# Mutating a nanobody against BarA

BarA is a bacterial histidine kinase involved in signal transduction. The site considered here is mostly helical, combining basic side chains, a hydrophobic patch and a polar stretch.

Target sequence: MSDLTSAKPRLLVVEDDYENQKFLQIFLRRKFDLEICDSAETFYEKLNKSKFDIILMDISLRGKKDGLQLTREIRQTGEYKDLPVVGLSAHAFQKDKDNAYNAGVDVFLTKPVQNDVLMNTLVKTLEEKSGIQA

Starting nanobody: QVQLVESGGGLVQPRGSLRLSCAASGFTIRDADVSWYRQAPGKEREMVSTIIDDGSYTNYSDSVKGRFTISRDNAKNTVYLHMNSLKPEDTAVYYCNAMSDDGSPWGQGTQVTVSS

Residues are numbered sequentially along each chain, not by an antibody scheme, and all mutations are in the binder. Every structure and binding effect here is computed rather than measured. Each candidate is built on and compared with the current lead, initially the starting nanobody.

## D53E+D101A

Binder Asp53 forms salt bridges with target Arg29 and Arg30, and binder Asp101 with Arg30. What does D53E+D101A do to binding?

It impairs predicted binding. Glu53 keeps both bridges, while Ala101 only grazes Arg30, so the lost charge pair is the likelier cause.

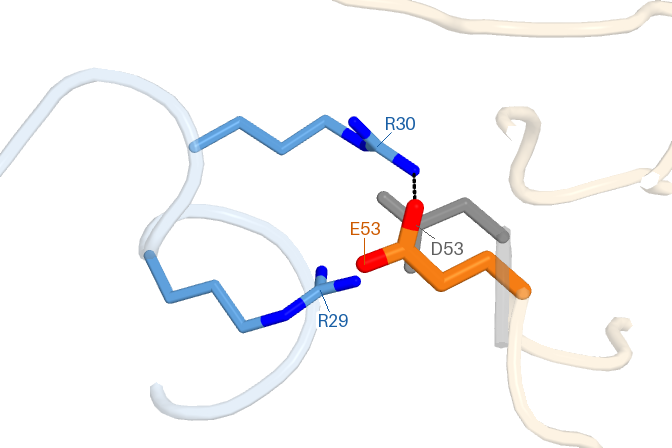
D53E beside target Arg29 and Arg30, with the old side chain gray, the new one orange and target residues blue. Dashes in these pictures mark polar contacts in a single prediction; the text goes by what most predictions agree on, which may be fewer bonds.

## D33E+I52V

Binder Asp33 bridges the same two arginines, and binder Ile52 rests against target Ile26 and Arg29. With D33E+I52V, does the nanobody hold on any differently?

Yes, its predicted hold is far weaker, and no reliable pose emerges. Both mutations preserve chemical character, which suggests that side-chain length matters at one or both positions.

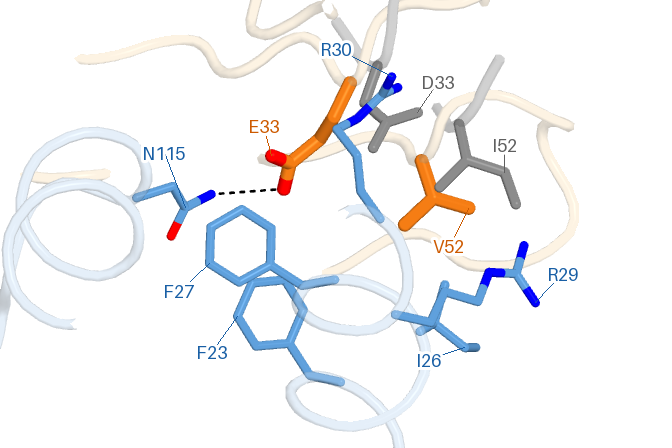
D33E+I52V near target Ile26, Arg29 and Arg30.

## Y57L+S100V

Binder Tyr57 lies against target Phe23 and Ile26, while binder Ser100 skims target Arg30. Is Y57L+S100V a gain, a loss or neutral?

A predicted loss. Leu57 keeps Ile26 but loses Phe23, and Val100 remains peripheral. Leucine probably covers this patch less well than a flat ring.

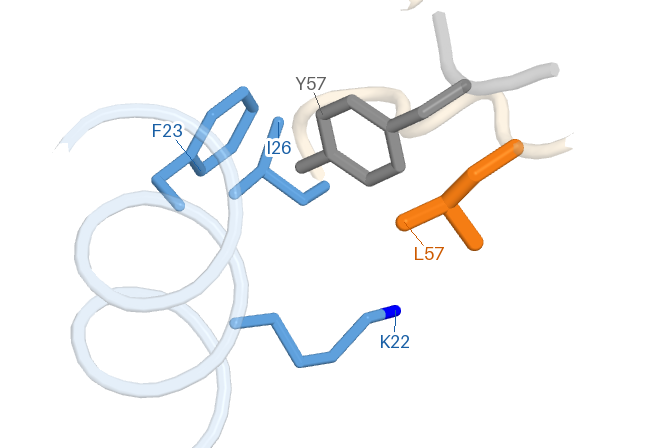
Y57L beside target Lys22, Phe23 and Ile26.

## D33Q+M99W

Binder Asp33 pairs with the target's arginines, and binder Met99 nestles against target Phe27, Asp116 and Met119. How does D33Q+M99W affect binding?

Predicted binding falls sharply, leaving no trustworthy pose. The missing charge, tryptophan's bulk or both could be responsible.

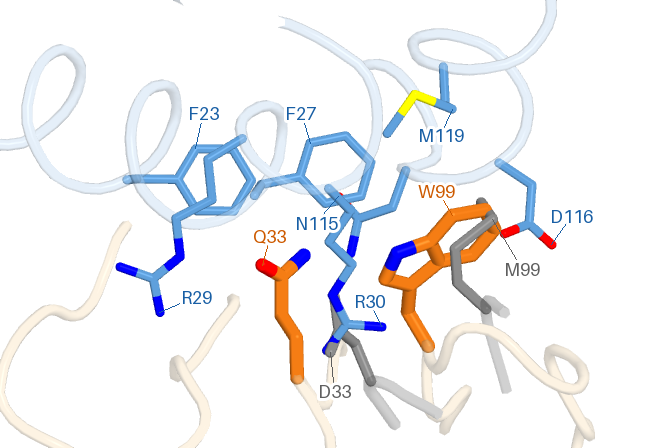
D33Q+M99W near target Phe27, Arg29, Arg30 and Met119.

## N59K+M99Q

Binder Asn59 touches target Phe23, and binder Met99 meets target Phe27, Asp116 and Met119. Does N59K+M99Q change the nanobody's grip?

Yes, it is predicted to hold better, and this candidate becomes the current lead. Lys59 still touches Phe23. Gln99 keeps Phe27 and Met119, gives up Asp116 and adds a backbone hydrogen bond with target Arg30. That bond may help, but neither mutation can be credited alone.

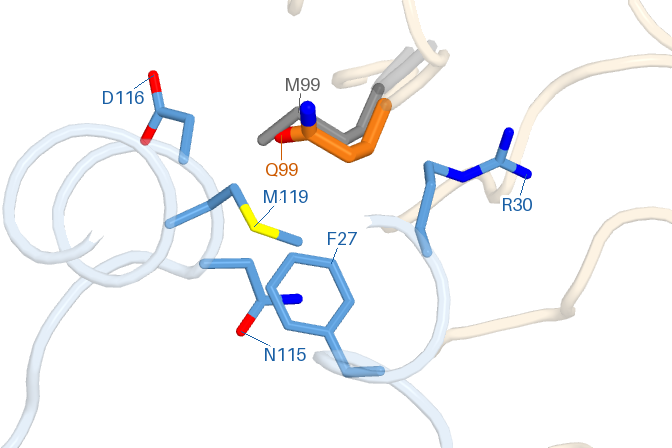
M99Q among target Phe27, Arg30, Asp116 and Met119.

## Y57M+S104V

Binder Tyr57 now covers target Lys22, Phe23 and Ile26, while binder Ser104 brushes target Asp116 and Asn120. Does Y57M+S104V count as gain, loss or neutral?

A large predicted loss, with no dependable pose. Removing the ring is the likelier cause, since the serine makes so little contact.

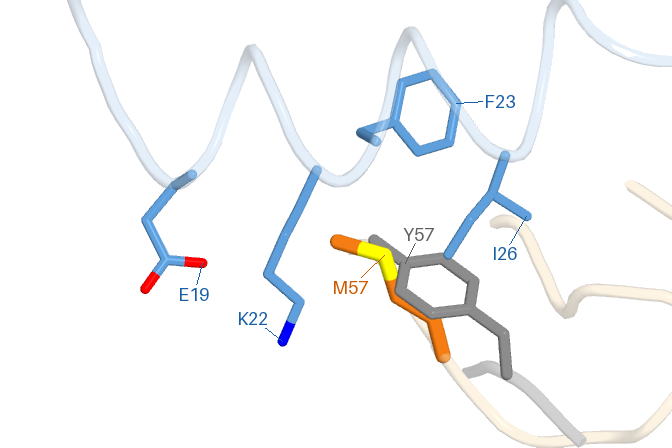
Y57M near target Glu19, Lys22, Phe23 and Ile26.

## N97Q+D101E

Binder Asn97 just reaches target Asp116. Binder Asp101 has a salt bridge to target Arg30 and a backbone hydrogen bond with target Lys31. What does N97Q+D101E do?

It weakens modelled binding. Gln97 settles against Asp116 and binder Asp33 gains packing with Arg30, but Glu101 loses both of aspartate's interactions. The extra methylene probably misplaces the charge.

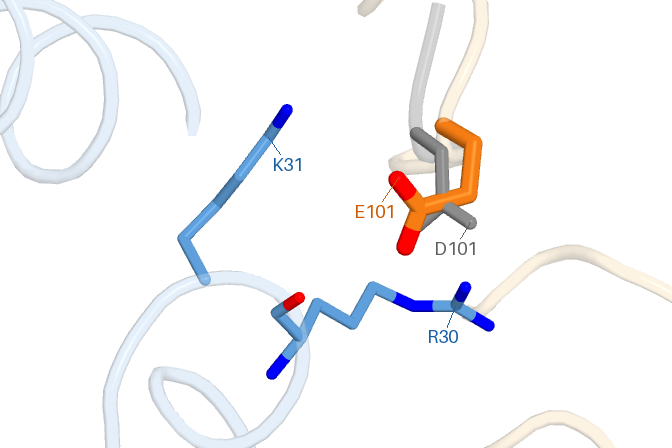
D101E beside target Arg30 and Lys31.

## Y57F+S100L

Binder Tyr57 spans target Lys22, Phe23 and Ile26, and binder Ser100 grazes target Arg30. Does Y57F+S100L alter the hold?

Not really: the prediction is about the same, and the current lead stays. Phe57 retains all three contacts, and Leu100 remains marginal. The ring appears to matter more than its hydroxyl.

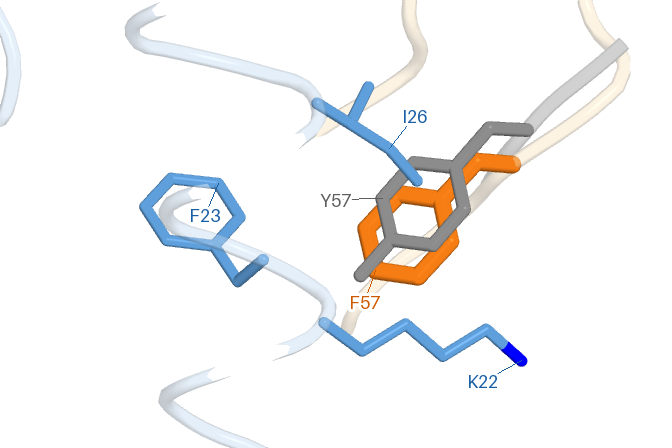
Y57F beside target Lys22, Phe23 and Ile26.

## D33T+D101G

Binder Asp33 engages target Arg29 and Arg30, and binder Asp101 engages target Arg30 and Lys31. Would you call D33T+D101G gain, loss or neutral?

A large computed loss, without a reliable pose. Removing two carboxylates plausibly leaves this basic patch short of partners.

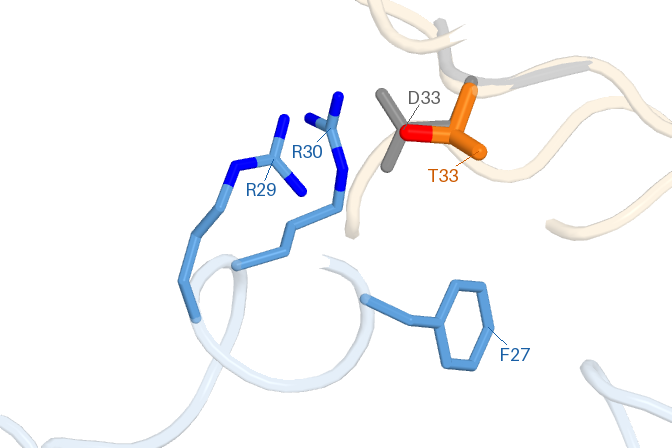
D33T overlaid on the earlier design's pose, with target Phe27, Arg29 and Arg30.

## S35D+S100T

Binder Ser35 hydrogen-bonds to target Asn115, while binder Ser100 skims target Arg30. What happens to binding with S35D+S100T?

It is predicted to strengthen, and both mutations enter the current lead. Asp35 keeps the hydrogen bond and adds packing against Asn115, while Thr100 stays peripheral. Binder Asn97 and Gln99 also gain packing with target Asp116. A closer fit along this polar stretch may explain the pair's benefit.

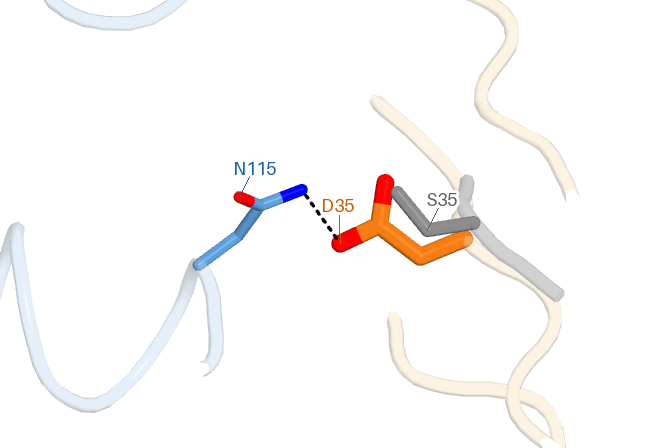
S35D beside target Asn115.

## D33Q+D53Y

Binder Asp33 and Asp53 each bridge target Arg29 and Arg30. Does the D33Q+D53Y candidate hold on differently?

Yes, its modelled hold is much poorer, and its pose is uncertain. Neutral side chains cannot replace those salt bridges, which probably explains the drop.

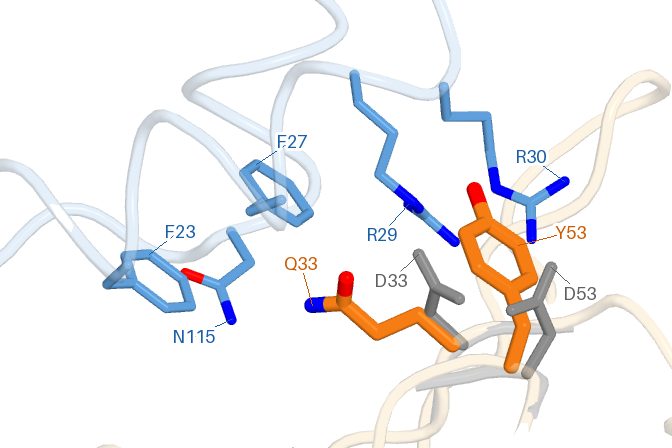
D33Q+D53Y overlaid on the earlier design's pose, near target Phe27, Arg29 and Arg30.

## G103L+S104N

Binder Gly103 has no consistent target contact, and binder Ser104 brushes target Asp116 and Asn120. Is G103L+S104N a gain, a loss or neutral?

A predicted loss. Asn104 makes a hydrogen bond to Asn120, but binder Asn97 and Gln99 lose their packing with Asp116. The new bond may come at the expense of the loop's overall fit.

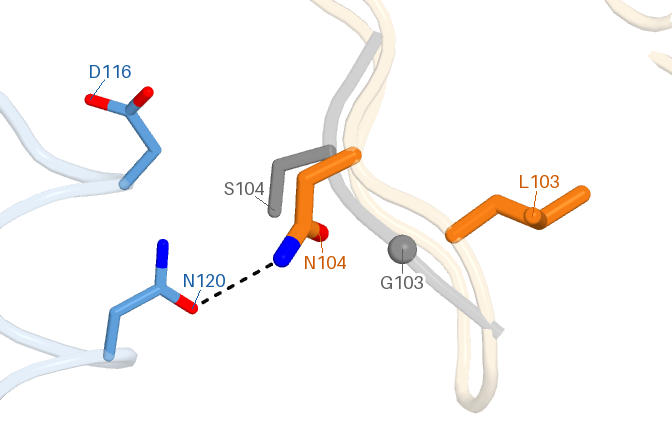
G103L+S104N with target Asp116 and Asn120.

## T50L+Q99M+G103L

Binder Thr50 lightly contacts target Phe23 and Asn115, binder Gln99 now rests on target Phe27 and Asp116, and binder Gly103 lacks a lasting partner. What does T50L+Q99M+G103L do to binding?

It enhances predicted binding, and all three mutations join the current lead. Leu50 presses against Phe23, and the restored Met99 adds target Met119. Leu103 makes no lasting contact, and binder Asp35 loses its packing with Asn115 but keeps the hydrogen bond.

Better hydrophobic coverage is a plausible reason. However, swaps in both directions at position 99 accompany improvements, so methionine's own advantage is unproven.

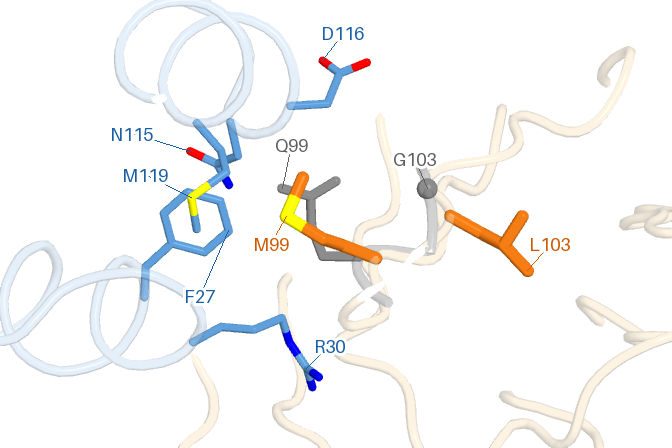
Q99M+G103L with target Phe27, Asp116 and Met119.

## D35N+Y57S

Binder Asp35 hydrogen-bonds to target Asn115, and binder Tyr57 covers target Lys22, Phe23 and Ile26. Does D35N+Y57S change the grip?

Yes, the predicted grip loosens greatly. Asn35 scarcely reaches Asn115, and Ser57 only grazes Ile26. Weakening two separate parts of the interface probably accounts for the size of the loss.

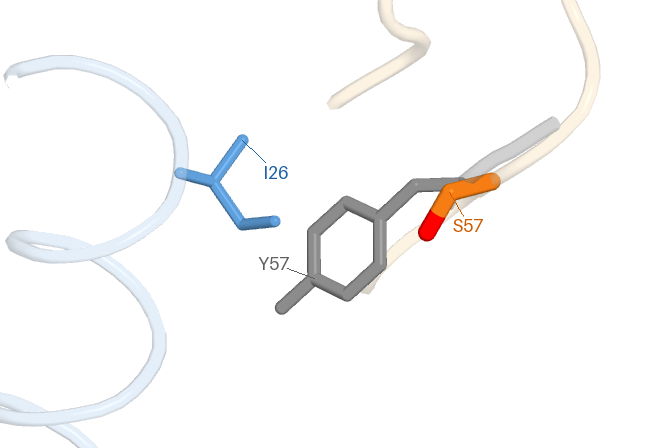
Y57S near target Ile26, with the old binder overlaid on the new pose.

## Y57M+M99F

Binder Tyr57 lies across target Lys22, Phe23 and Ile26, and binder Met99 against target Phe27, Asp116 and Met119. Where does Y57M+M99F fall: gain, loss or neutral?

A large predicted loss, with no credible pose. Both replacements are hydrophobic, so shape seems to matter too, though their effects cannot be separated.

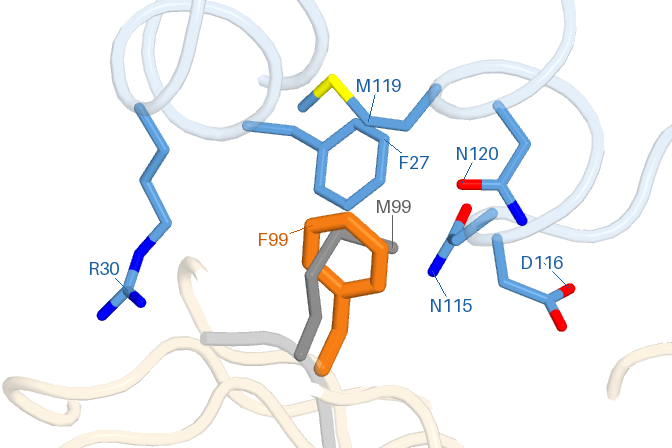
M99F among target Phe27, Asp116 and Met119.

## D33N+M99D

Binder Asp33 pairs with target Arg29 and Arg30, while binder Met99 contacts target Phe27, Asp116 and Met119. How does binding respond to D33N+M99D?

It is predicted to suffer badly, and the pose is unresolved. Asparagine removes a charge beside the arginines, and Asp99 would add one near hydrophobic and acidic neighbors. Either could hurt.

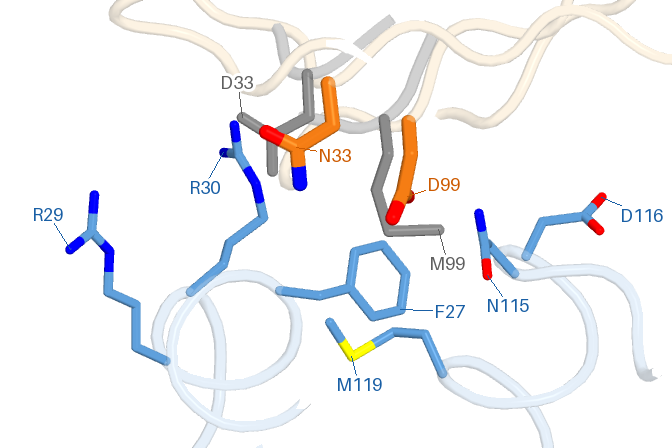
D33N+M99D near target Phe27, Arg29, Arg30 and Asp116.

## D33E+M99G

Binder Asp33 still bridges the target's arginines, and binder Met99 still meets target Phe27, Asp116 and Met119. Does D33E+M99G hold on any differently?

Yes, its computed hold is far weaker, with no reliable pose. Glutamate may overreach, while glycine offers no side chain for packing.

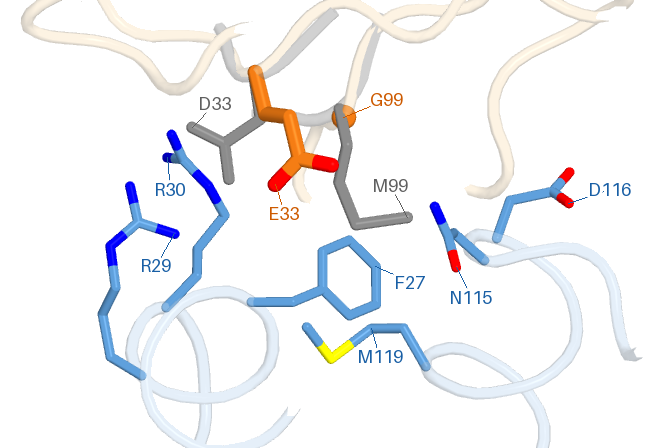
D33E+M99G overlaid on the earlier design's pose, near target Phe27, Arg29, Arg30 and Met119.

## What BarA wants from a binder

The best design overall is the T50L+Q99M+G103L candidate, which differs from the start by S35D+T50L+N59K+S100T+G103L. It is predicted to bind far better than the starting nanobody, with a confidently modelled interface.

Final sequence: QVQLVESGGGLVQPRGSLRLSCAASGFTIRDADVDWYRQAPGKEREMVSLIIDDGSYTKYSDSVKGRFTISRDNAKNTVYLHMNSLKPEDTAVYYCNAMTDDLSPWGQGTQVTVSS

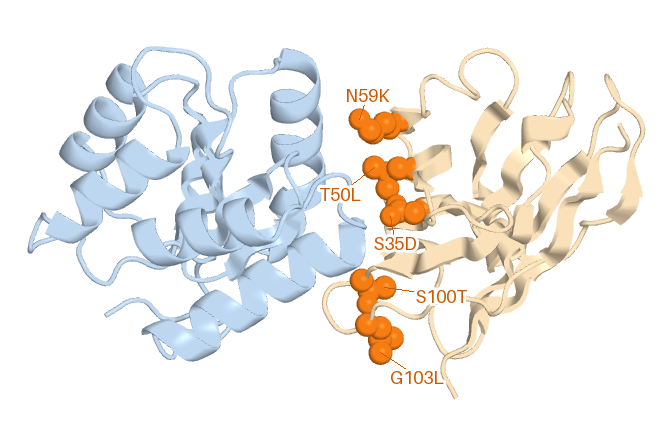
The final complex, with the target pale blue, the binder pale orange and side chains that differ from the start as orange spheres.

The predictions favor aspartates at binder positions 33, 53 and 101, facing the target's Arg29 and Arg30 patch. Every candidate that changes Asp33 fares far worse, although each carries a second mutation. Glutamate preserves the bridges at 53 but not at 101.

On the target's hydrophobic patch, they favor an aromatic ring at binder position 57, tyrosine or phenylalanine, accompanied by binder Leu50, Ile52 and Lys59 over target Phe23 and Ile26. Binder position 99 suits a flexible, unbranched methionine or glutamine against target Phe27.

Along target Gln114 to Asp116, binder Asp35 supplies a hydrogen bond, as do the untested framework residues Tyr37 and Trp106. Binder position 100 stays peripheral with every side chain tried.

The predictions argue against neutralizing the acidic cluster, lengthening binder Asp33 or Asp101, removing the ring at 57, or placing an aromatic residue, aspartate or glycine at 99.